# Single swaps in a minibinder against 5-hydroxyisourate hydrolase

The target was 5-hydroxyisourate hydrolase.

Target sequence: MAAPGSPLTTHVLNTAVGVPGSNMTVLLYQQDTSTAVWRLITTGVTNADGRCPGLISRELFTSGVYKLHFDTAAYWGSLGEDSFYPYVEIVFTISNPADHFHVPLLLSRFSYSTYRGS

Starting binder: QLPFPYFVGSIPFDGADEAREFFVERLAASPDATPRDVEIELRVHALMAEDSSPERFAEFRARLERLLARLQ

The predicted pose of the binder on its target:
């Protein structure tokens, strides 16, 4: 049975022109509590809507520190643009993995922002 | 280096509506805002439609449309 929805979602929005940030490589990591080393959970690519379905299953989504890595320079490079940031990382803590978390990236060539949704 | 005022790891915005309020107010307060800036923000606003109630979505859109009209 397919899960009703991913516990963690992201959405890349290209705020320079107001379009989805499609075809961007996104990596999800969880930090090992004992060693502090980042363990790769998922590699994904944003779809036409700028989303990355299936970032993590409920089974793997536990409390702890996570990092989303966005390959933003390659994204801008594919559009013929340079970028101030070689990549963007958003680091966040999950205390209650039973909840749903939405962590979007609002991106231009020289700035980015995020918010926590649900 | 980081754009004012966005952070992750704390919740400075409780959902999309707080973020939209910030973006709309910042744009409205900017002496350098152009019609193109507002048009792009309207496109970004549309991409975030699923993150707000229909009433809140329409409210923010109307505010941006009024700002666009004022700048033209």
């Amino acid at each position: 049975m397919a899960a009703p929805g991913s516990p963690l979602t992201t959405h890349v929005l290209n705020t320079a022109v107001g379009v989805p940030g499609s075809n961007m490589t996104v990596l999800l990591y969880q930090q090992d509590t004992s060693t502090a080393v980042w363990r790769l959970i998922t590699t994904g690519v944003t779809n036409a809507d700028g989303r990355c379905p299936g970032l993590i299953s409920r089974e793997l989504f536990t409390s702890g520190v996570y990092k989303l890595h966005f390959d933003t320079a390659a994204y801008w490079g594919s559009l013929g643009e340079d970028s101030f940031y070689p990549y963007v990382e958003i680091v966040f803590t999950i205390s209650n993995p039973a909840d749903h978390f939405h962590v979007p990236l609002l991106l231009s060539r020289f700035s980015y922002s995020t918010y926590r949704g649900s | 280096q980081l754009p004012f005022p966005y952070f992750v790891g704390s919740i400075p915005f409780d959902g999309a509506d707080e973020a939209r309020e910030f973006f709309v107010e910042r744009l409205a307060a900017s002496p350098d805002a152009t019609p193109r800036d507002v048009e792009i923000e309207l496109r970004v606003h549309a991409l975030m439609a699923e993150d707000s109630s229909p009433e809140r979505f329409a409210e923010f859109r109307a505010r941006l449309e009024r700002l666009l009209a004022r700048l033209q």

All structures and binding effects described here were predicted by computer, and none was measured.

## Variant 1: D51→S

Next to the running best, at this point the starting binder, the D51→S variant was predicted to bind the target equally well. D51, in the binder's second helix, had formed a hydrogen bond with target Y115, whereas the shorter serine only grazed that tyrosine. The bond probably contributed little, as is common when polar groups can bond to water instead. The swap was not kept.

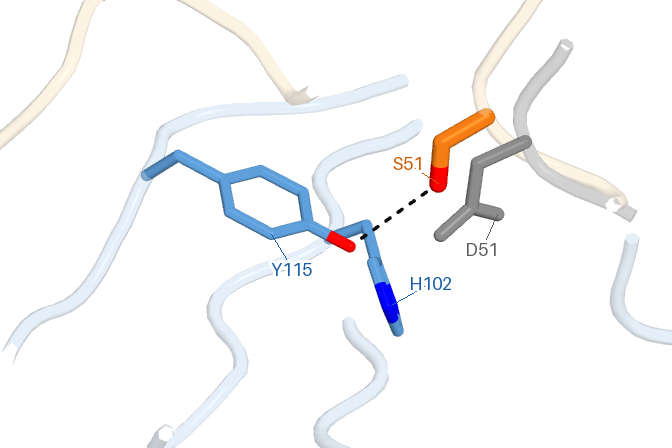
D51→S beside target H102 and Y115, with the old side chain in gray, the new one in orange and target residues in blue. Only one of the repeated predictions is pictured each time, with dashes for its possible hydrogen bonds; the text counts only contacts that most of the models share.

## Variant 2: A16→M

Against the running best, A16→M likely tied on predicted binding. Binder A16, in the first helix, rested against target Y115, and methionine did the same. The longer side chain found no new partner, which suggested that a methyl group already supplied the useful contact. Alanine stayed.

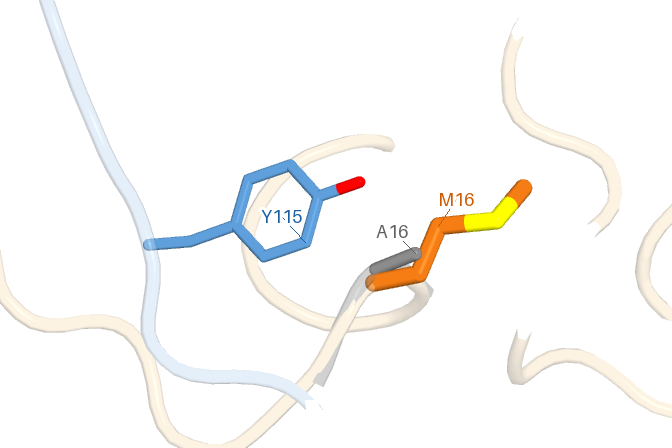
The binder's A16→M swap, shown with target Y115.

## Variant 3: E50→V

With E50→V, modelled binding to the target was preserved. E50, in the binder's second helix, had made a salt bridge with R51 in a target loop. Valine, short and uncharged, hardly reached the arginine. The attraction between the charges may have been largely offset by the cost of stripping water from them. The running best was unchanged.

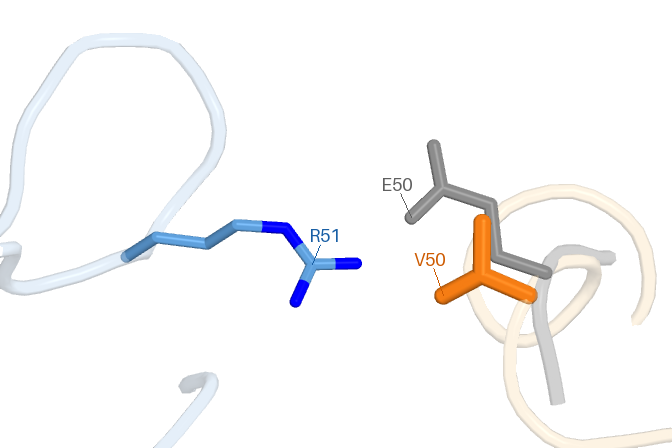
The binder's E50→V swap, shown with target R51.

## Variant 4: V44→I

When the V44→I variant was set against the running best, its computed binding was indistinguishable. V44, in the binder's second helix, lay against target T15, and isoleucine maintained the contact. Both side chains are nonpolar and β-branched, and the site apparently accepted an extra carbon without rewarding it. Valine was retained.

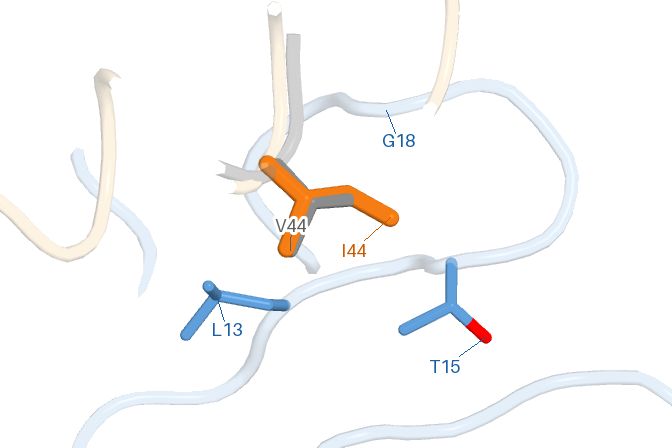
V44→I among target L13, T15 and G18.

## Variant 5: E50→D

Next to the running best, the E50→D variant was expected to bind about as well. Aspartate kept the salt bridge to target R51 despite its shorter reach, and elsewhere binder F7 gained a contact with target S113. With glutamate, aspartate and valine all faring alike, binder position 50 appeared to depend little on length or charge. The swap was not carried forward.

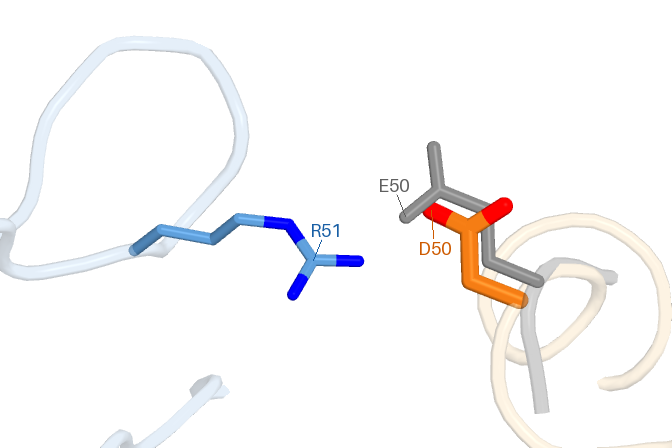
The binder's E50→D swap beside target R51.

## Variant 6: V44→Q

Against the running best, V44→Q likely lost on predicted binding. Glutamine still met target T15, but binder I40, one helical turn away, lost its contact with target A16. Since valine and isoleucine had both served, this target loop seemed to prefer a compact nonpolar neighbour. A longer, polar amide may have been costly to bury and disturbed the packing nearby. Valine stayed.

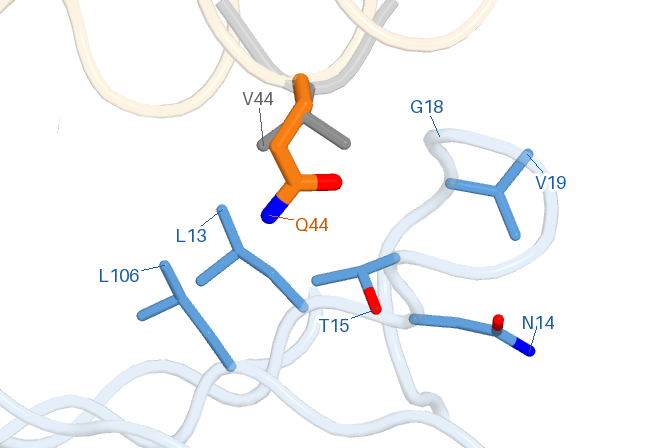
V44→Q among target L13, N14, T15, G18, V19 and L106.

## Variant 7: D51→R

The D51→R swap left computed binding essentially intact. The binder's new arginine gave up the hydrogen bond to target Y115 and made no lasting contact with the target. As with serine, losing the bond carried no evident cost, and even reversing the charge was tolerated. The running best kept its aspartate.

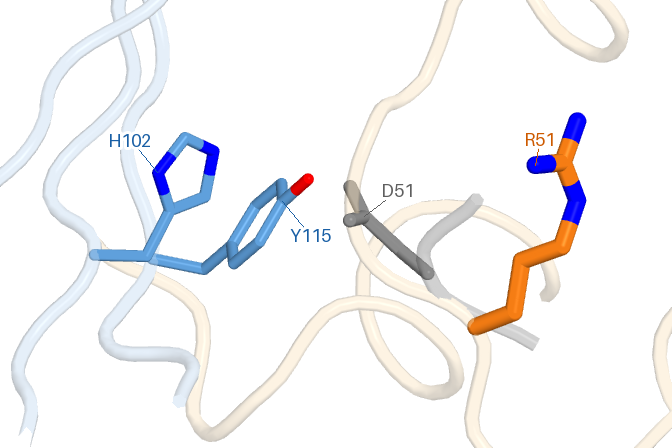
The binder's D51→R swap, shown with target H102 and Y115.

## Variant 8: A16→V

The A16→V variant was compared with the running best, and their predicted binding could not be told apart. Valine leaned on target Y115 as alanine had, while binder P3 picked up a contact with target F110. Alanine, methionine and valine had now performed alike at binder position 16, implying room for nonpolar side chains of several shapes. Alanine was retained.

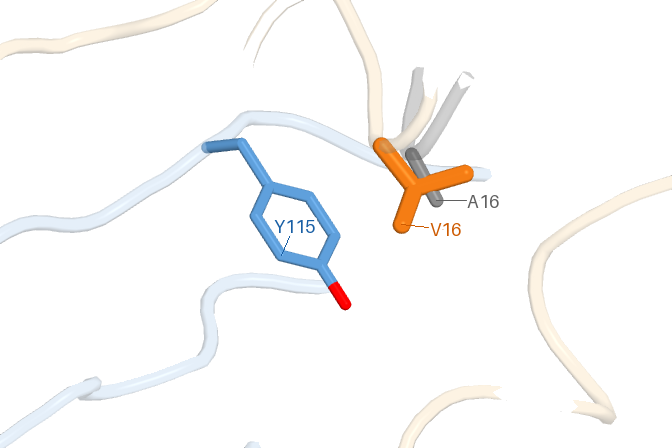
The binder's A16→V swap beside target Y115.

## Variant 9: D14→P

Next to the running best, the D14→P variant was predicted to bind the target far better. Position 14 lay in the loop between the binder's strand and first helix, and both aspartate and proline merely brushed target R116. Contacts at the swapped residue therefore did not explain the gain. Along the strand, however, binder I11 gained a backbone hydrogen bond with the backbone of target Y112.

Proline's ring restricts the angles its backbone can adopt. It plausibly held the loop in a shape that lined up the binder's strand with the target's, so that less flexibility had to be surrendered on pairing. D14→P was carried forward, and this variant became the running best.

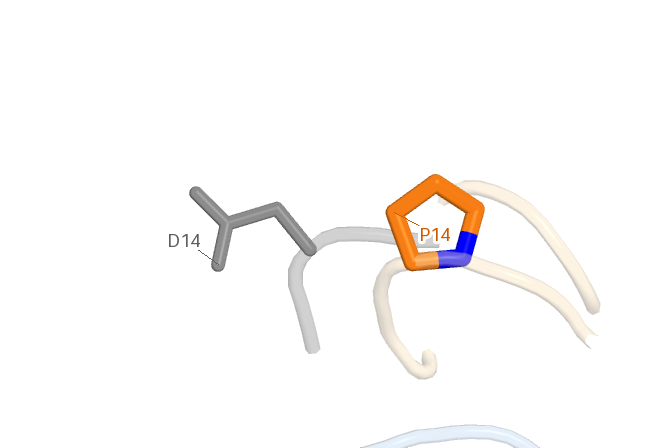
D14→P on the binder, with no target residue near enough to be drawn.

## Variant 10: S10→P

Against the new running best, S10→P likely lost on modelled binding. S10, in the binder's strand, sat against target Y112. Proline kept that contact, but neighbouring binder G9 lost its backbone hydrogen bond to Y112. Proline lacks an amide hydrogen and fits poorly within a regular β-strand, so the restraint that seemed useful in the loop probably distorted the pairing here. Serine stayed.

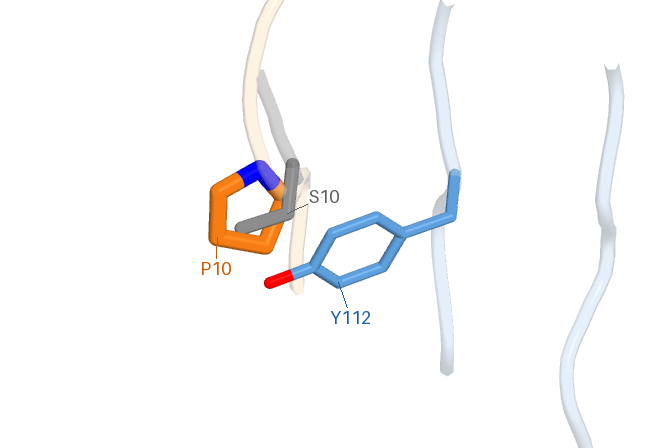
S10→P beside target Y112.

## Variant 11: F13→Y

With F13→Y, predicted binding to the target was greatly diminished. F13, at the end of the binder's strand, had nestled against target S113 while its backbone hydrogen-bonded to those of target T114 and R116. Tyrosine retained only a glancing contact with R116.

The losses spread along the binder: F7 stopped packing against target S111, S10 left target Y112, and G9 lost its hydrogen bond to target Y85. New contacts of binder A19 with target Y115 and binder F23 with target L106 did not compensate. Tyrosine adds only a hydroxyl, which may have found neither room nor a polar partner where the phenyl ring had fitted. The swap was dropped.

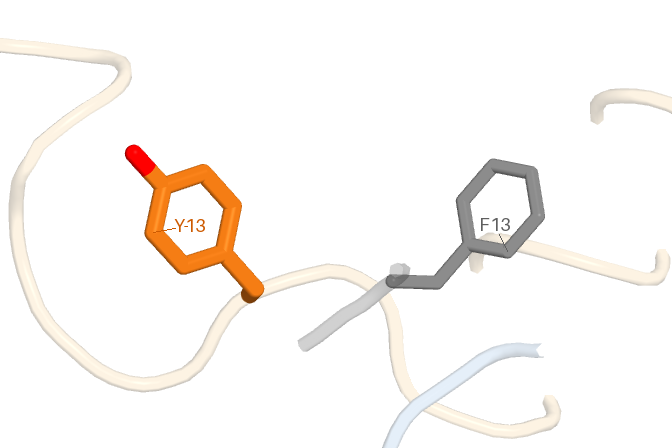
F13→Y, with the old binder laid onto the new pose and no target residue near enough to be drawn.

## Variant 12: F13→N

When the F13→N variant was set against the running best, its computed binding was inferior. Asparagine lost the packing on target S113 and the backbone bonds to T114 and R116, only skimming target S118 as the binder shifted position. Binder F7 no longer packed against target S111, and binder G9 lost its bonds to target Y85 and Y112.

Binder A19 and F23 again met target Y115 and L106, respectively. A small polar side chain presumably could not replace the ring in holding the strand in place, and phenylalanine was retained.

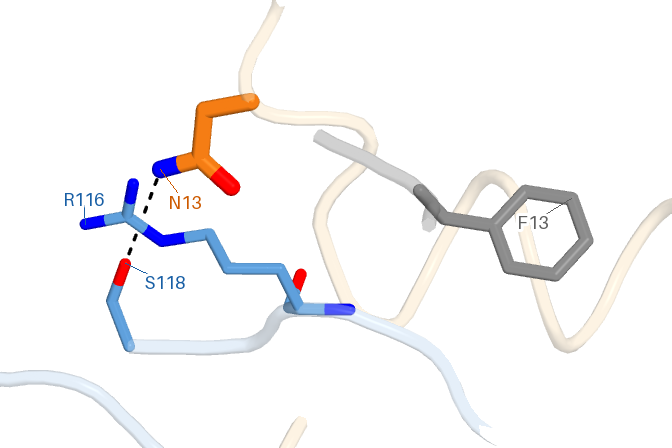
F13→N near target R116 and S118, with the old binder laid onto the new pose.

## Variant 13: F13→L

Next to the running best, the F13→L variant was expected to bind worse. Leucine preserved the backbone bond to target R116, but neither the bond to T114 nor the packing on S113. Binder F7 and G9 lost the same contacts as with asparagine, and binder A19 and F23 gained the same ones.

Leucine offered hydrophobicity and tyrosine an aromatic ring, yet neither was enough. The position seemed to need phenylalanine's particular flat, wholly nonpolar shape, and F13 stayed.

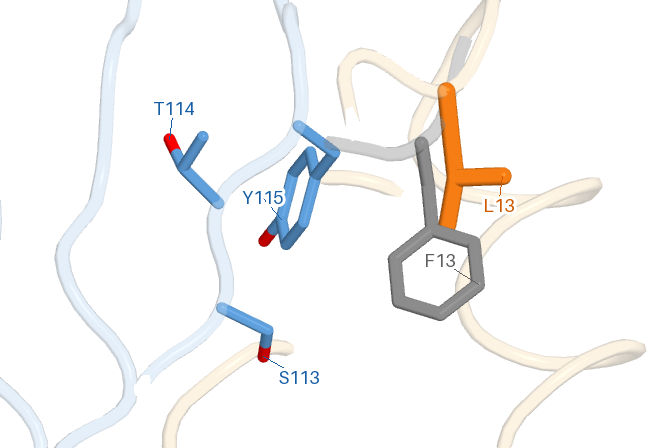
The binder's F13→L swap beside target S113, T114 and Y115.

## Variant 14: F7→T

Against the running best, F7→T likely fell behind on predicted binding. F7, in the loop before the binder's strand, touched target S111 and hydrogen-bonded to it through the binder's backbone. Threonine did both as well, so the contacts did not explain the decline. The smaller, more polar side chain may simply have buried less nonpolar surface. The swap was not kept.

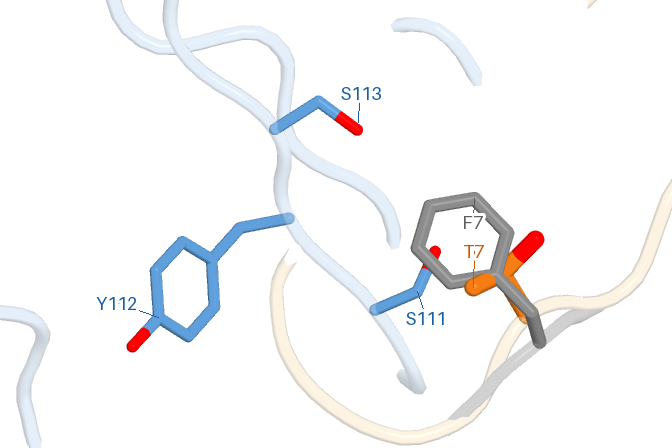
F7→T alongside target S111, Y112 and S113.

## Variant 15: V8→I

In the V8→I variant, modelled binding was preserved. V8, in the same binder loop, had made only faint contact with target F84, Y85 and F110, whereas isoleucine reached far enough to settle against F84. A larger hydrocarbon is a chemical match for this aromatic patch, but the added contact was apparently too modest to matter. Valine remained.

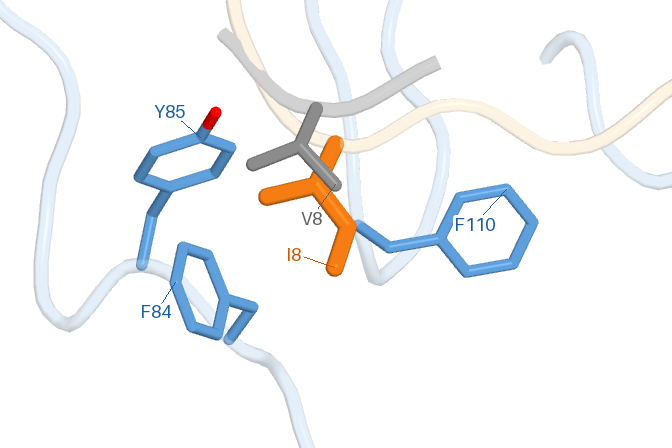
V8→I with target F84, Y85 and F110.

## Variant 16: P12→A

The P12→A variant was set against the running best, and its predicted binding was superior. Position 12 lay in the binder's strand, where proline and alanine alike only grazed target T114, so direct contacts did not account for the improvement.

Alanine restores an amide hydrogen and lets the backbone extend more freely. This may have eased the pairing of the flanking binder residues, I11 and F13, with the target, a reading consistent with the cost of proline at position 10. P12→A joined D14→P in the running best.

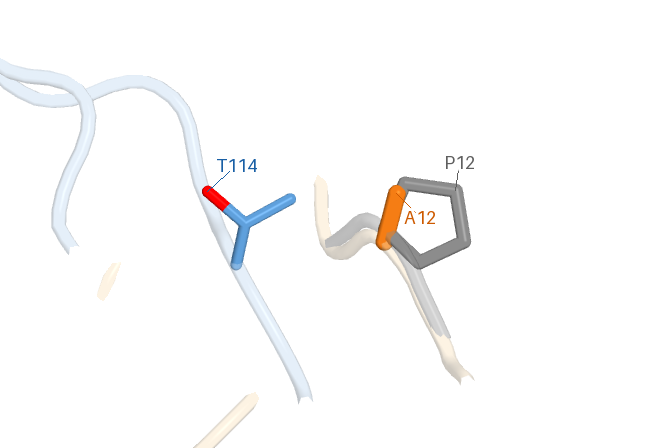
P12→A beside target T114.

## Variant 17: G9→V

Next to that running best, the G9→V variant was predicted to bind worse. In the binder's strand, the backbone of G9 had hydrogen-bonded to target Y85 and to the backbones of target F110 and Y112. Valine lost these bonds and only brushed target S111 and Y112. Binder F7 and F23 also lost their packing on target S111 and S113, respectively. Glycine, having no side chain, probably allowed a close approach that branched valine obstructed. Glycine stayed.

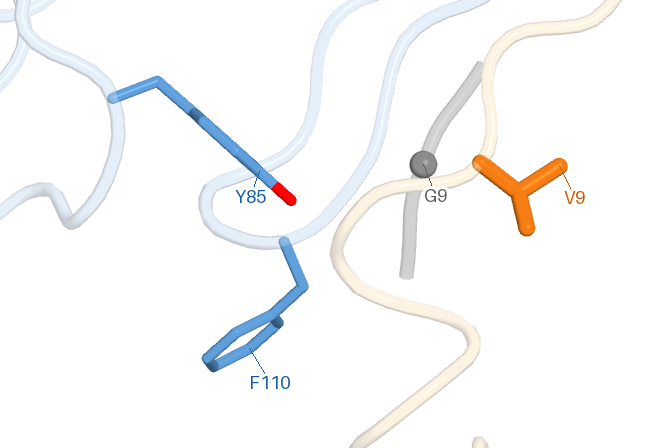
G9→V near target Y85 and F110.

## Variant 18: A19→P

Against the running best, A19→P likely lost by a wide margin on computed binding. Binder A19, in the first helix, had scarcely reached target Y115, while proline pressed against it. Binder R20 also gained a contact with target T15, and binder D51 formed a hydrogen bond to target H11 and a salt bridge to target R51.

In exchange, binder G9 lost its hydrogen bonds to target Y85 and F110, and binder I11 lost its bond to target Y112. Proline interrupts a helix's hydrogen bonding and may have bent this one enough to pull the strand out of line. The new contacts appeared to be a poor substitute for strand pairing, and the swap was dropped.

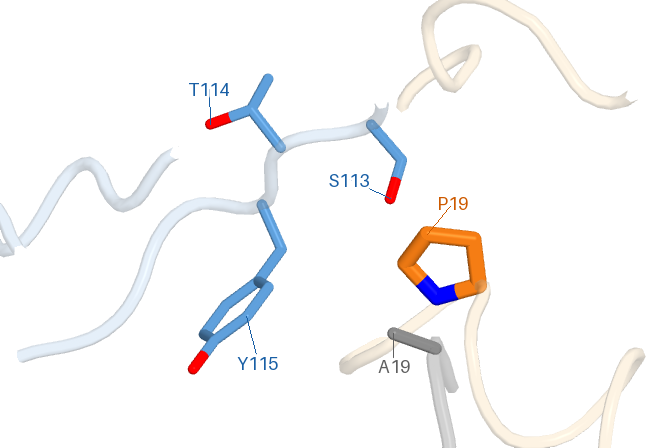
The binder's A19→P swap beside target S113, T114 and Y115.

## The final design

The best design overall was P12→A/D14→P, which was predicted to bind far better than the starting binder, with a confidently modelled interface.

Final binder: QLPFPYFVGSIAFPGADEAREFFVERLAASPDATPRDVEIELRVHALMAEDSSPERFAEFRARLERLLARLQ

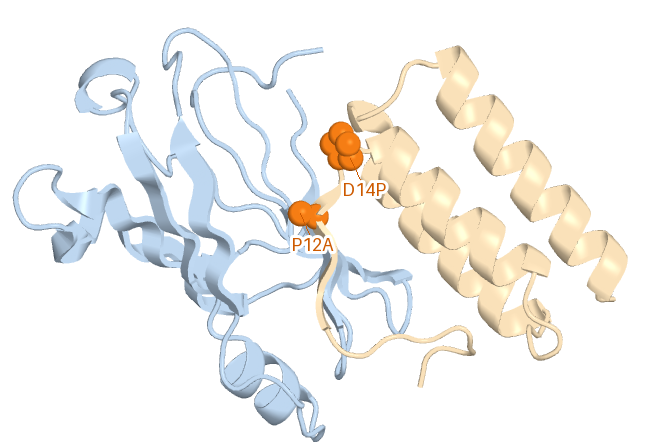
The whole final complex, with the target in pale blue, the binder in pale orange and the swapped side chains, A12 and P14, as orange spheres.

## What this target wants from a binder

Above all, the predictions favored a binder strand paired backbone to backbone with the target's F110–R116 stretch, through binder G9, I11 and F13. They preferred glycine at position 9, phenylalanine at 13 against target S113, and phenylalanine over threonine at 7. Proline was favored in the loop at position 14 but disfavored in the strand, where serine at 10 and alanine at 12 did better.

The binder's helices supplied mostly nonpolar packing. Binder I40, V44, L47 and M48 covered the target's L13–P20 segment, M48 also reached target L106 and Y115, and binder F23 lay on target S113. Binder R43 added a hydrogen bond to the backbone of target V17. Of these positions only 44 was varied, and it favored valine or isoleucine over glutamine. Binder positions 8, 16, 50 and 51 tolerated every swap tried, without gain.

The predictions argued against proline within the strand or first helix, bulk at position 9, a long polar side chain at 44, and even conservative replacements for F13.